# Mutating a minibinder against a PRC-barrel protein

The target is a PRC-barrel domain-containing protein, or one domain of it. Its site combines strands open to backbone pairing, hydrophobic patches and an acidic loop.

Target sequence: MVSMLAEITELYDTKVYSDKGILIGAVKDIILDTDEQSIYGLYIENTNQDLVEGGSAISIPFRWIKAVGEIILLKKFPQKVKVPQTKDEI

Starting 67-residue minibinder: GPPPEGVYKLGAGWRAFVIYDPDRPSRPKVDYVVDPNGNVYTDLKEAAKRGLFAPPKNVIFLPPDDD

Computed backbone of the complex, before any changes:
Amino acid sequence: MVSMLAEITELYDTKVYSDKGILIGAVKDIILDTDEQSIYGLYIENTNQDLVEGGSAISIPFRWIKAVGEIILLKKFPQKVKVPQTKDEI
Amino acid sequence: GPPPEGVYKLGAGWRAFVIYDPDRPSRPKVDYVVDPNGNVYTDLKEAAKRGLFAPPKNVIFLPPDDD
Repeated sequence: MVSMLAEITELYDTKVYSDKGILIGAVKDIILDTDEQSIYGLYIENTNQDLVEGGSAISIPFRWIKAVGEIILLKKFPQKVKVPQTKDEI
Repeated sequence: GPPPEGVYKLGAGWRAFVIYDPDRPSRPKVDYVVDPNGNVYTDLKEAAKRGLFAPPKNVIFLPPDDD
């Protein structure tokens, strides 16, 4: 019965702020872990270049979330996220 | 407050029902997902075959480890 619906959480386009109050970006999607059947994290496609090298897309672990409301506040975020190098670039 | 239990909207019209395990409070479980047509899946690997995931390319997965 729809009258007993649980509260629906919508995170799309919700702005995400670091533990220092700096805008990281907006949620584009939620990534699930199919092996553990859990939420992996928040997908942010266009990120703040001051915090993330090149404005690269990131997945923020769900456990880093401190609070969800009109914005998302994180417990922590690195001072600078670097693009990882791989040995076998193509 | 912390991220709530209940229904979460996902991409492409999917929804997930999220519950907390008292033994693992930092990693909520997905009890089931619902596709855009209302079909219910309790196995996320099966839902992925039906389009639940369109994995993005060139995403930096930040490590989930504790501080």

All structures here are computed, so every effect on binding is a prediction, not a measurement. Each candidate is compared with the baseline, the best design so far.

## S26Q+D66L

Q: Does S26Q+D66L help, hurt, or make no difference?

A: It is predicted to be neutral, so the baseline stays. Binder loop residue 66 trades its salt bridge with target Arg63 for packing against target Trp64. Binder Gln26 now hydrogen-bonds to that arginine, perhaps compensating.

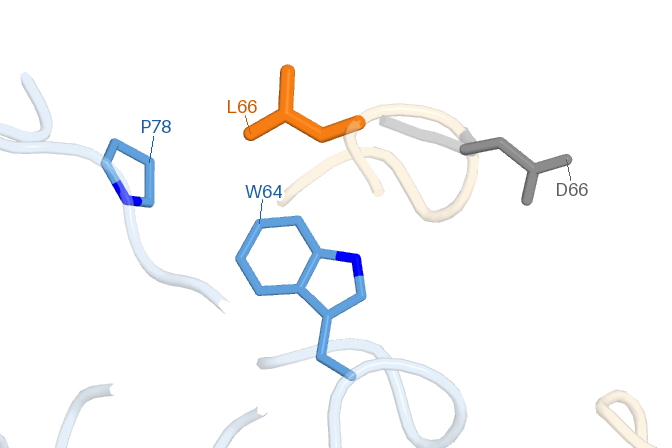
D66L near target Trp64 and Pro78, with the old binder overlaid on the new pose (old side chain gray, new orange, target blue). In every panel, a dashed line is a polar contact in that particular model; only those that persist from model to model count as bonds in the text.

## I19V+L44N

Q: Would I19V+L44N improve, impair, or maintain binding?

A: It likely improves predicted binding and becomes the baseline. In the binder's helix, Asn44 keeps leucine's packing against target Leu32, Thr34 and Gln37, while its amide adds hydrogen bonds to Gln37 and the Asp33 backbone. Binder strand residue 19 makes no consistent contact before or after, but neither mutation is tested alone.

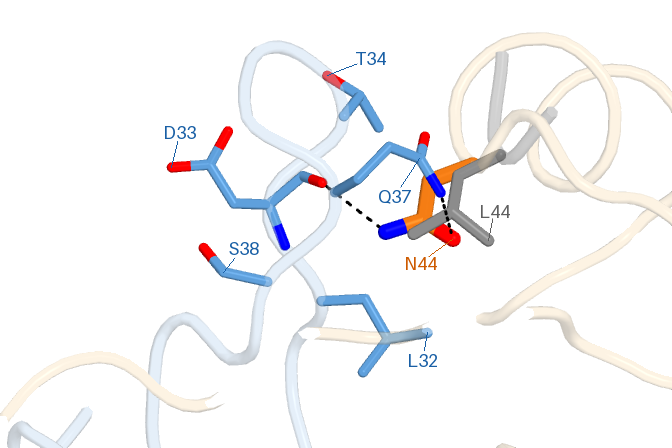
L44N among target Leu32, Asp33, Thr34 and Gln37.

## K29E+A47P

Q: Does binding get worse or better with K29E+A47P?

A: Far worse, by prediction, with no reliable placement on the target. Binder Lys29 only grazes target Gln37 and Ser38, and binder Ala47 has no regular partner, so contacts explain little. Proline may disrupt the helix, or the acidic loop may repel glutamate.

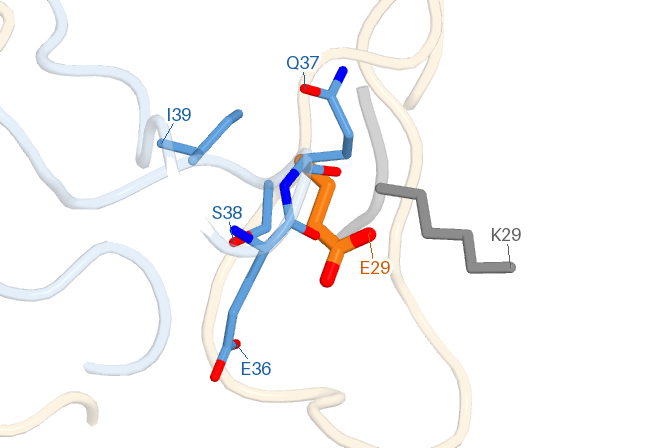
K29E overlaid on the baseline pose near target Glu36, Gln37 and Ser38.

## D31N+L52K

Q: Is D31N+L52K helpful, harmful, or neutral?

A: Very harmful, the prediction suggests, and no trustworthy complex emerges. Binder loop residue Leu52 rests against target Leu32, a greasy contact that probably suits lysine poorly. Binder Asp31 has no lasting target contact but could matter indirectly.

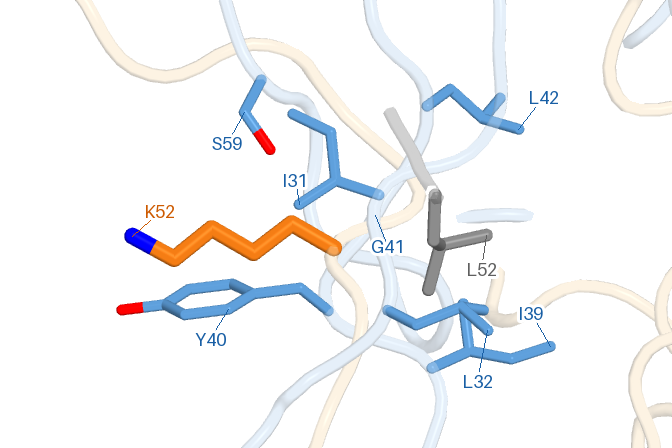
L52K overlaid on the baseline pose near target Ile31, Leu32 and Tyr40.

## R24Q+N44Y

Q: Should R24Q+N44Y improve, impair, or maintain binding?

A: It is expected to impair it. Binder loop residue 24 loses its charge and its salt bridge to target Glu36. Binder Tyr44 gives up asparagine's hydrogen bonds and the contact with target Leu32, possibly because the ring fits awkwardly.

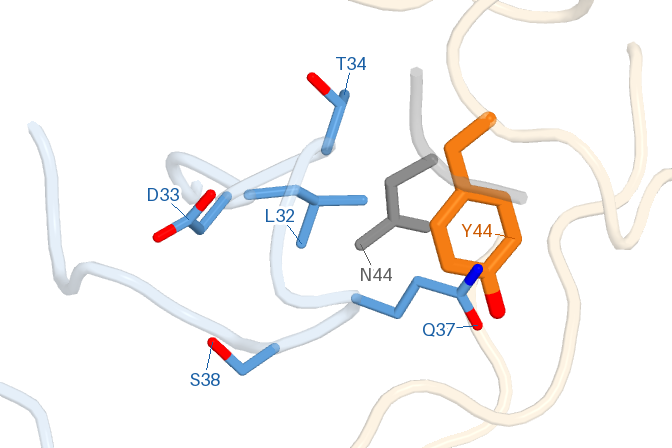
N44Y beside target Leu32, Thr34 and Gln37.

## P3F+K9H

Q: Is binding worse or better with P3F+K9H?

A: Much worse, as modelled. In the binder's first strand, His9 keeps backbone pairing with target Thr9, but this mostly uncharged side chain loses the salt bridge to target Glu10. Binder Phe3 retains target Phe62 while losing Ile65 and Val68.

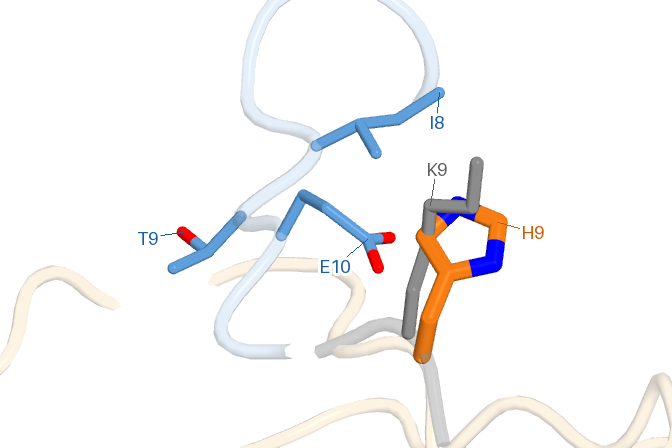
K9H beside target Ile8, Thr9 and Glu10.

## G1V+F61V

Q: Does G1V+F61V help, hurt, or neither?

A: It hurts predicted binding. Binder loop residue Phe61 spans target Ile31, Tyr40 and Ser59, whereas the smaller valine reaches only Tyr40. That lost coverage may contribute, since binder Val1 preserves the backbone hydrogen bond to target Val68.

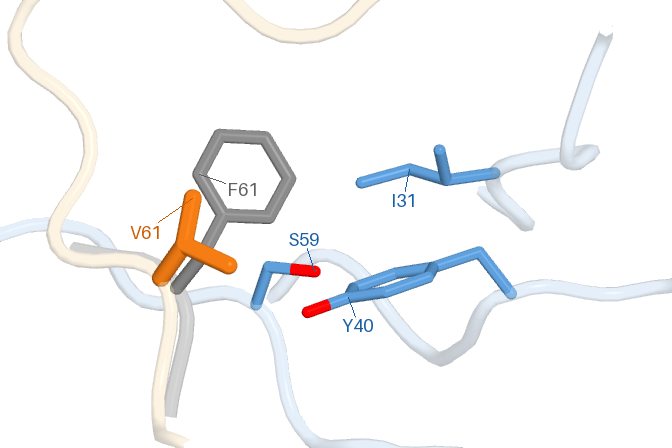
F61V beside target Ile31, Tyr40 and Ser59.

## Y20F+L62Q

Q: Would Y20F+L62Q strengthen, weaken, or maintain binding?

A: It is predicted to weaken it. Binder loop residue Leu62 nestles against target Pro61, Trp64, Phe77 and Val81, a hydrophobic patch probably ill suited to polar glutamine. Those contacts vanish, along with backbone pairing to target Ser59. Binder residue 20 loses only a faint touch on target Phe62.

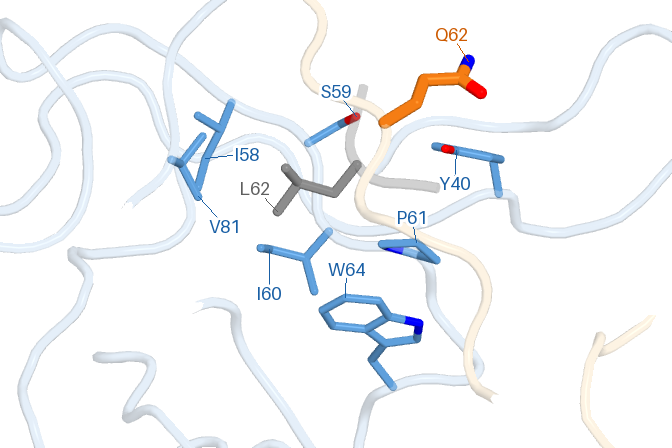
L62Q near target Tyr40, Pro61, Trp64 and Val81.

## P3I+I60Y

Q: Does the P3I+I60Y candidate bind worse or better?

A: Worse, according to the prediction. Binder Tyr60 keeps isoleucine's loop contacts, including target Val81, Val83 and Pro84, so these do not explain the decline. Losses near the N-terminus might: binder Ile3 misses target Ile65, and binder Gly1 no longer pairs with target Val68.

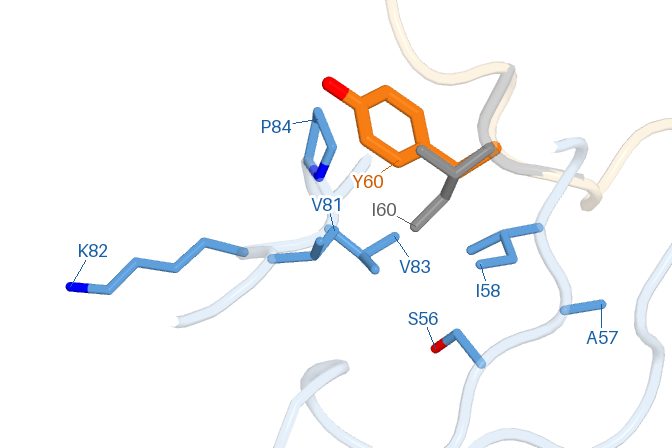
I60Y near target Ala57, Val81, Val83 and Pro84.

## R24Y+F53I

Q: How does R24Y+F53I rate: helpful, harmful, or neutral?

A: Harmful, as computed. Both binder loop positions disengage. Residue 24 forfeits its salt bridge to target Glu36, and residue 53 leaves target Asp29, Ile31 and Tyr43, perhaps because isoleucine lacks the ring's reach.

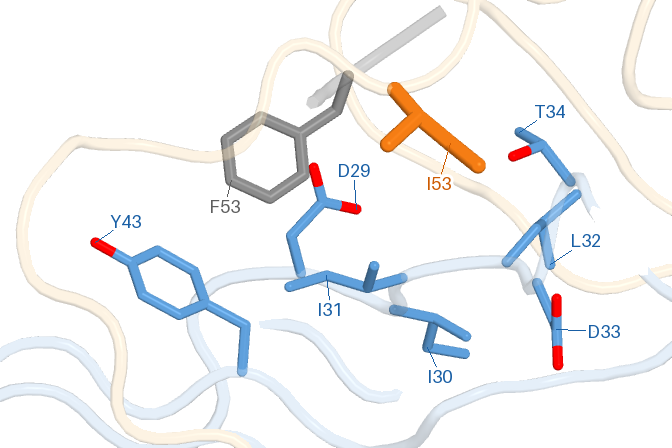
F53I near target Asp29, Ile31 and Tyr43.

## A16W+K45V

Q: Will A16W+K45V improve, impair, or maintain binding?

A: It is expected to impair it severely, leaving the binder's position uncertain. Valine cannot reproduce the salt bridge from binder helix residue Lys45 to target Asp35. Tryptophan may also crowd the binder strand where Ala16 just brushes target Leu32.

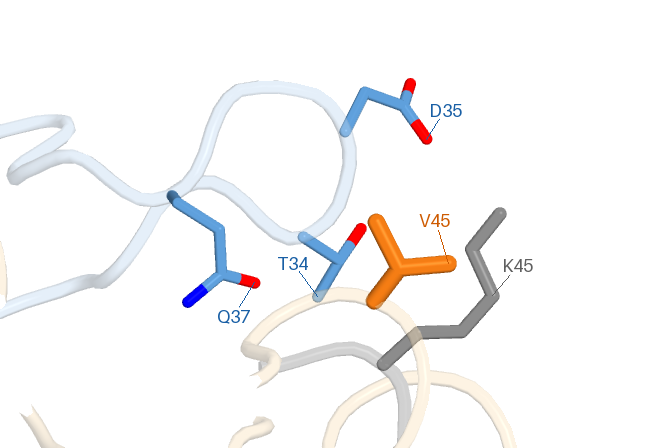
K45V overlaid on the baseline pose near target Thr34, Asp35 and Gln37.

## E5K+N44L

Q: Does binding get worse or better with E5K+N44L?

A: Far better, by prediction, and this becomes the baseline. The binder shifts, losing N-terminal contacts with target Phe62, Ile65 and Val68. Its Pro4 now meets target Tyr40, and its Gly6 backbone hydrogen-bonds to target Thr34.

The restored binder Leu44 sheds asparagine's side-chain hydrogen bonds but keeps the packing. Binder Lys5 only skims target Asp35, though reversing its charge may ease the approach to the acidic loop. Neither mutation can claim sole credit.

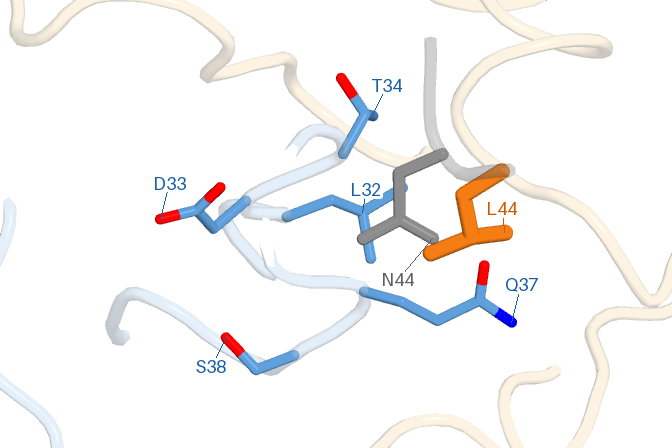
N44L among target Leu32, Asp33, Thr34 and Gln37.

## D43Q+A48F

Q: Does D43Q+A48F help, hurt, or make no difference?

A: It hurts modelled binding. Binder helix residue Ala48 sits against target Thr34, whereas phenylalanine hardly touches it, suggesting too little room. Binder Lys45 also loses its salt bridge to target Asp35, while binder residue 43 stays peripheral.

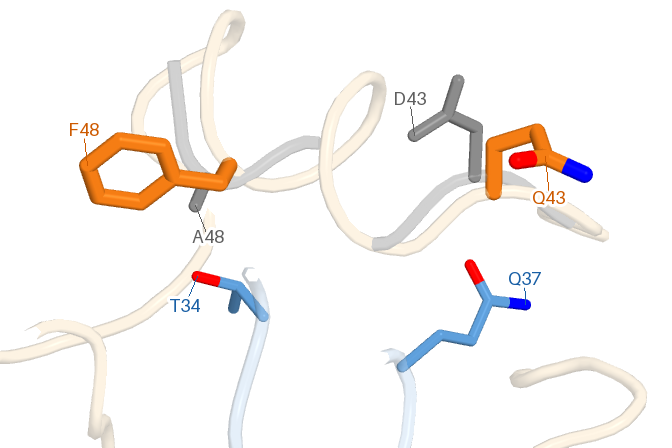
D43Q+A48F near target Thr34 and Gln37.

## G6V+L44E

Q: Would G6V+L44E improve, impair, or maintain binding?

A: It likely impairs predicted binding. Binder Val6 loses the backbone hydrogen bonds to target Thr34, which may need glycine's flexibility. Charged binder Glu44 hydrogen-bonds to target Gln37 but abandons the packing against Leu32 and Thr34.

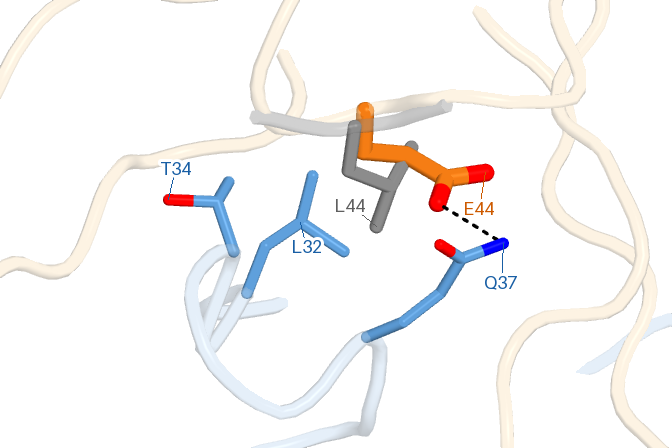
L44E beside target Leu32, Thr34 and Gln37.

## Y8L+K29R

Q: Is binding worse or better with Y8L+K29R?

A: Most likely neither, as modelled, so the baseline stays. Binder Leu8 loses contact with target Thr34 but keeps strand pairing with Leu32, which needs no aromatic ring. Binder Arg29 exchanges a hydrogen bond to the target's Glu36 backbone for packing against Gln37, possibly an even trade.

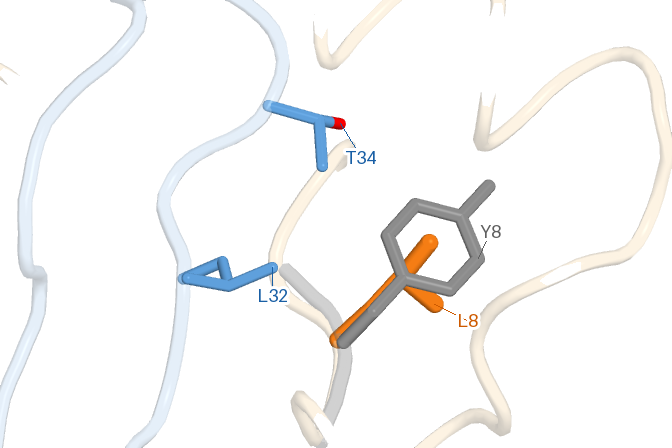
Y8L beside target Leu32 and Thr34.

## R15K+V30Y

Q: Is R15K+V30Y helpful, harmful, or neutral?

A: It is predicted to be harmful. Binder strand residue Val30 pairs with target Gln37 and lies against Ser38 and Ile39; tyrosine loses all of this, perhaps through its bulk. Binder Lys15 still touches target Glu7 but, despite its charge, lacks arginine's salt bridge.

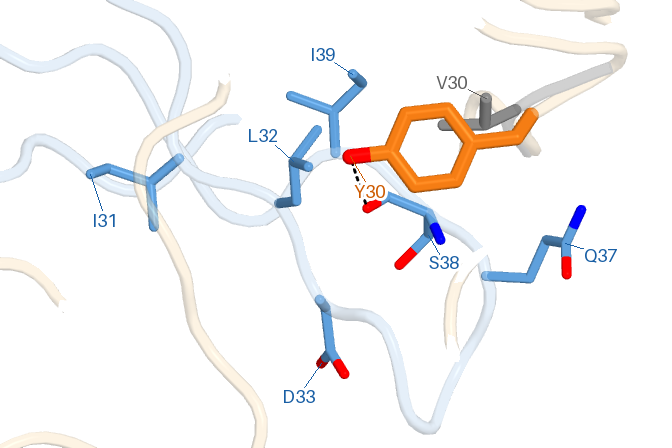
V30Y near target Gln37, Ser38 and Ile39.

## What this target wants

The best design overall comes from the E5K+N44L candidate. With position 44 back at leucine, it differs from the start only by E5K+I19V. It is predicted to bind far better, through a confidently modelled interface.

Final sequence: GPPPKGVYKLGAGWRAFVVYDPDRPSRPKVDYVVDPNGNVYTDLKEAAKRGLFAPPKNVIFLPPDDD

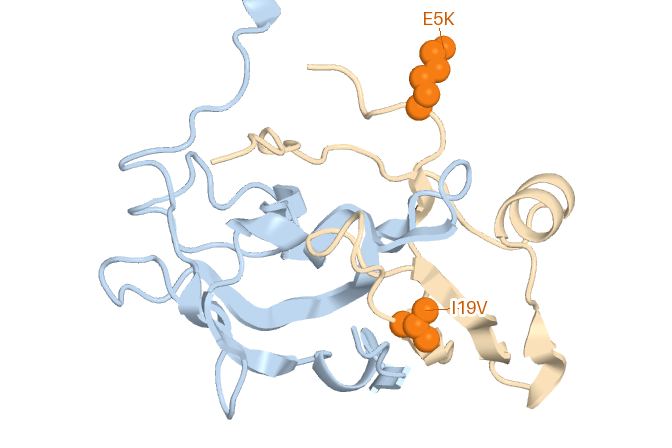
The final complex, with the target pale blue, the binder pale orange and the E5K+I19V side chains as orange spheres.

The predictions favor extensive backbone pairing, notably from binder residues 6, 8 and 10 to target Thr34, Leu32 and Ile30, from 28 and 30 to target Ile39 and Gln37, and from 60 and 62 to target Ala57 and Ser59. Binder residues 16, 18 and 20 pair near the target's N-terminus.

They also favor fitted hydrophobic side chains on the binder: Leu62 by target Trp64 and Phe77, Ile60 by target Val81, Leu44 by target Leu32, and aromatic rings at 53 and 61. Asparagine is workable at 44 in the earlier pose. Binder Gly6, Ala16, Val30 and Ala48 appear best kept small. The binder's Arg15, Lys45 and Asp66 complement target Glu7, Asp35 and Arg63, with its Lys5 near the acidic loop.

Because mutations come in pairs, the warnings are inferences: avoid polar replacements for binder Leu52 and Leu62, large rings at the small positions, tyrosine or glutamate at 44, and proline within the helix.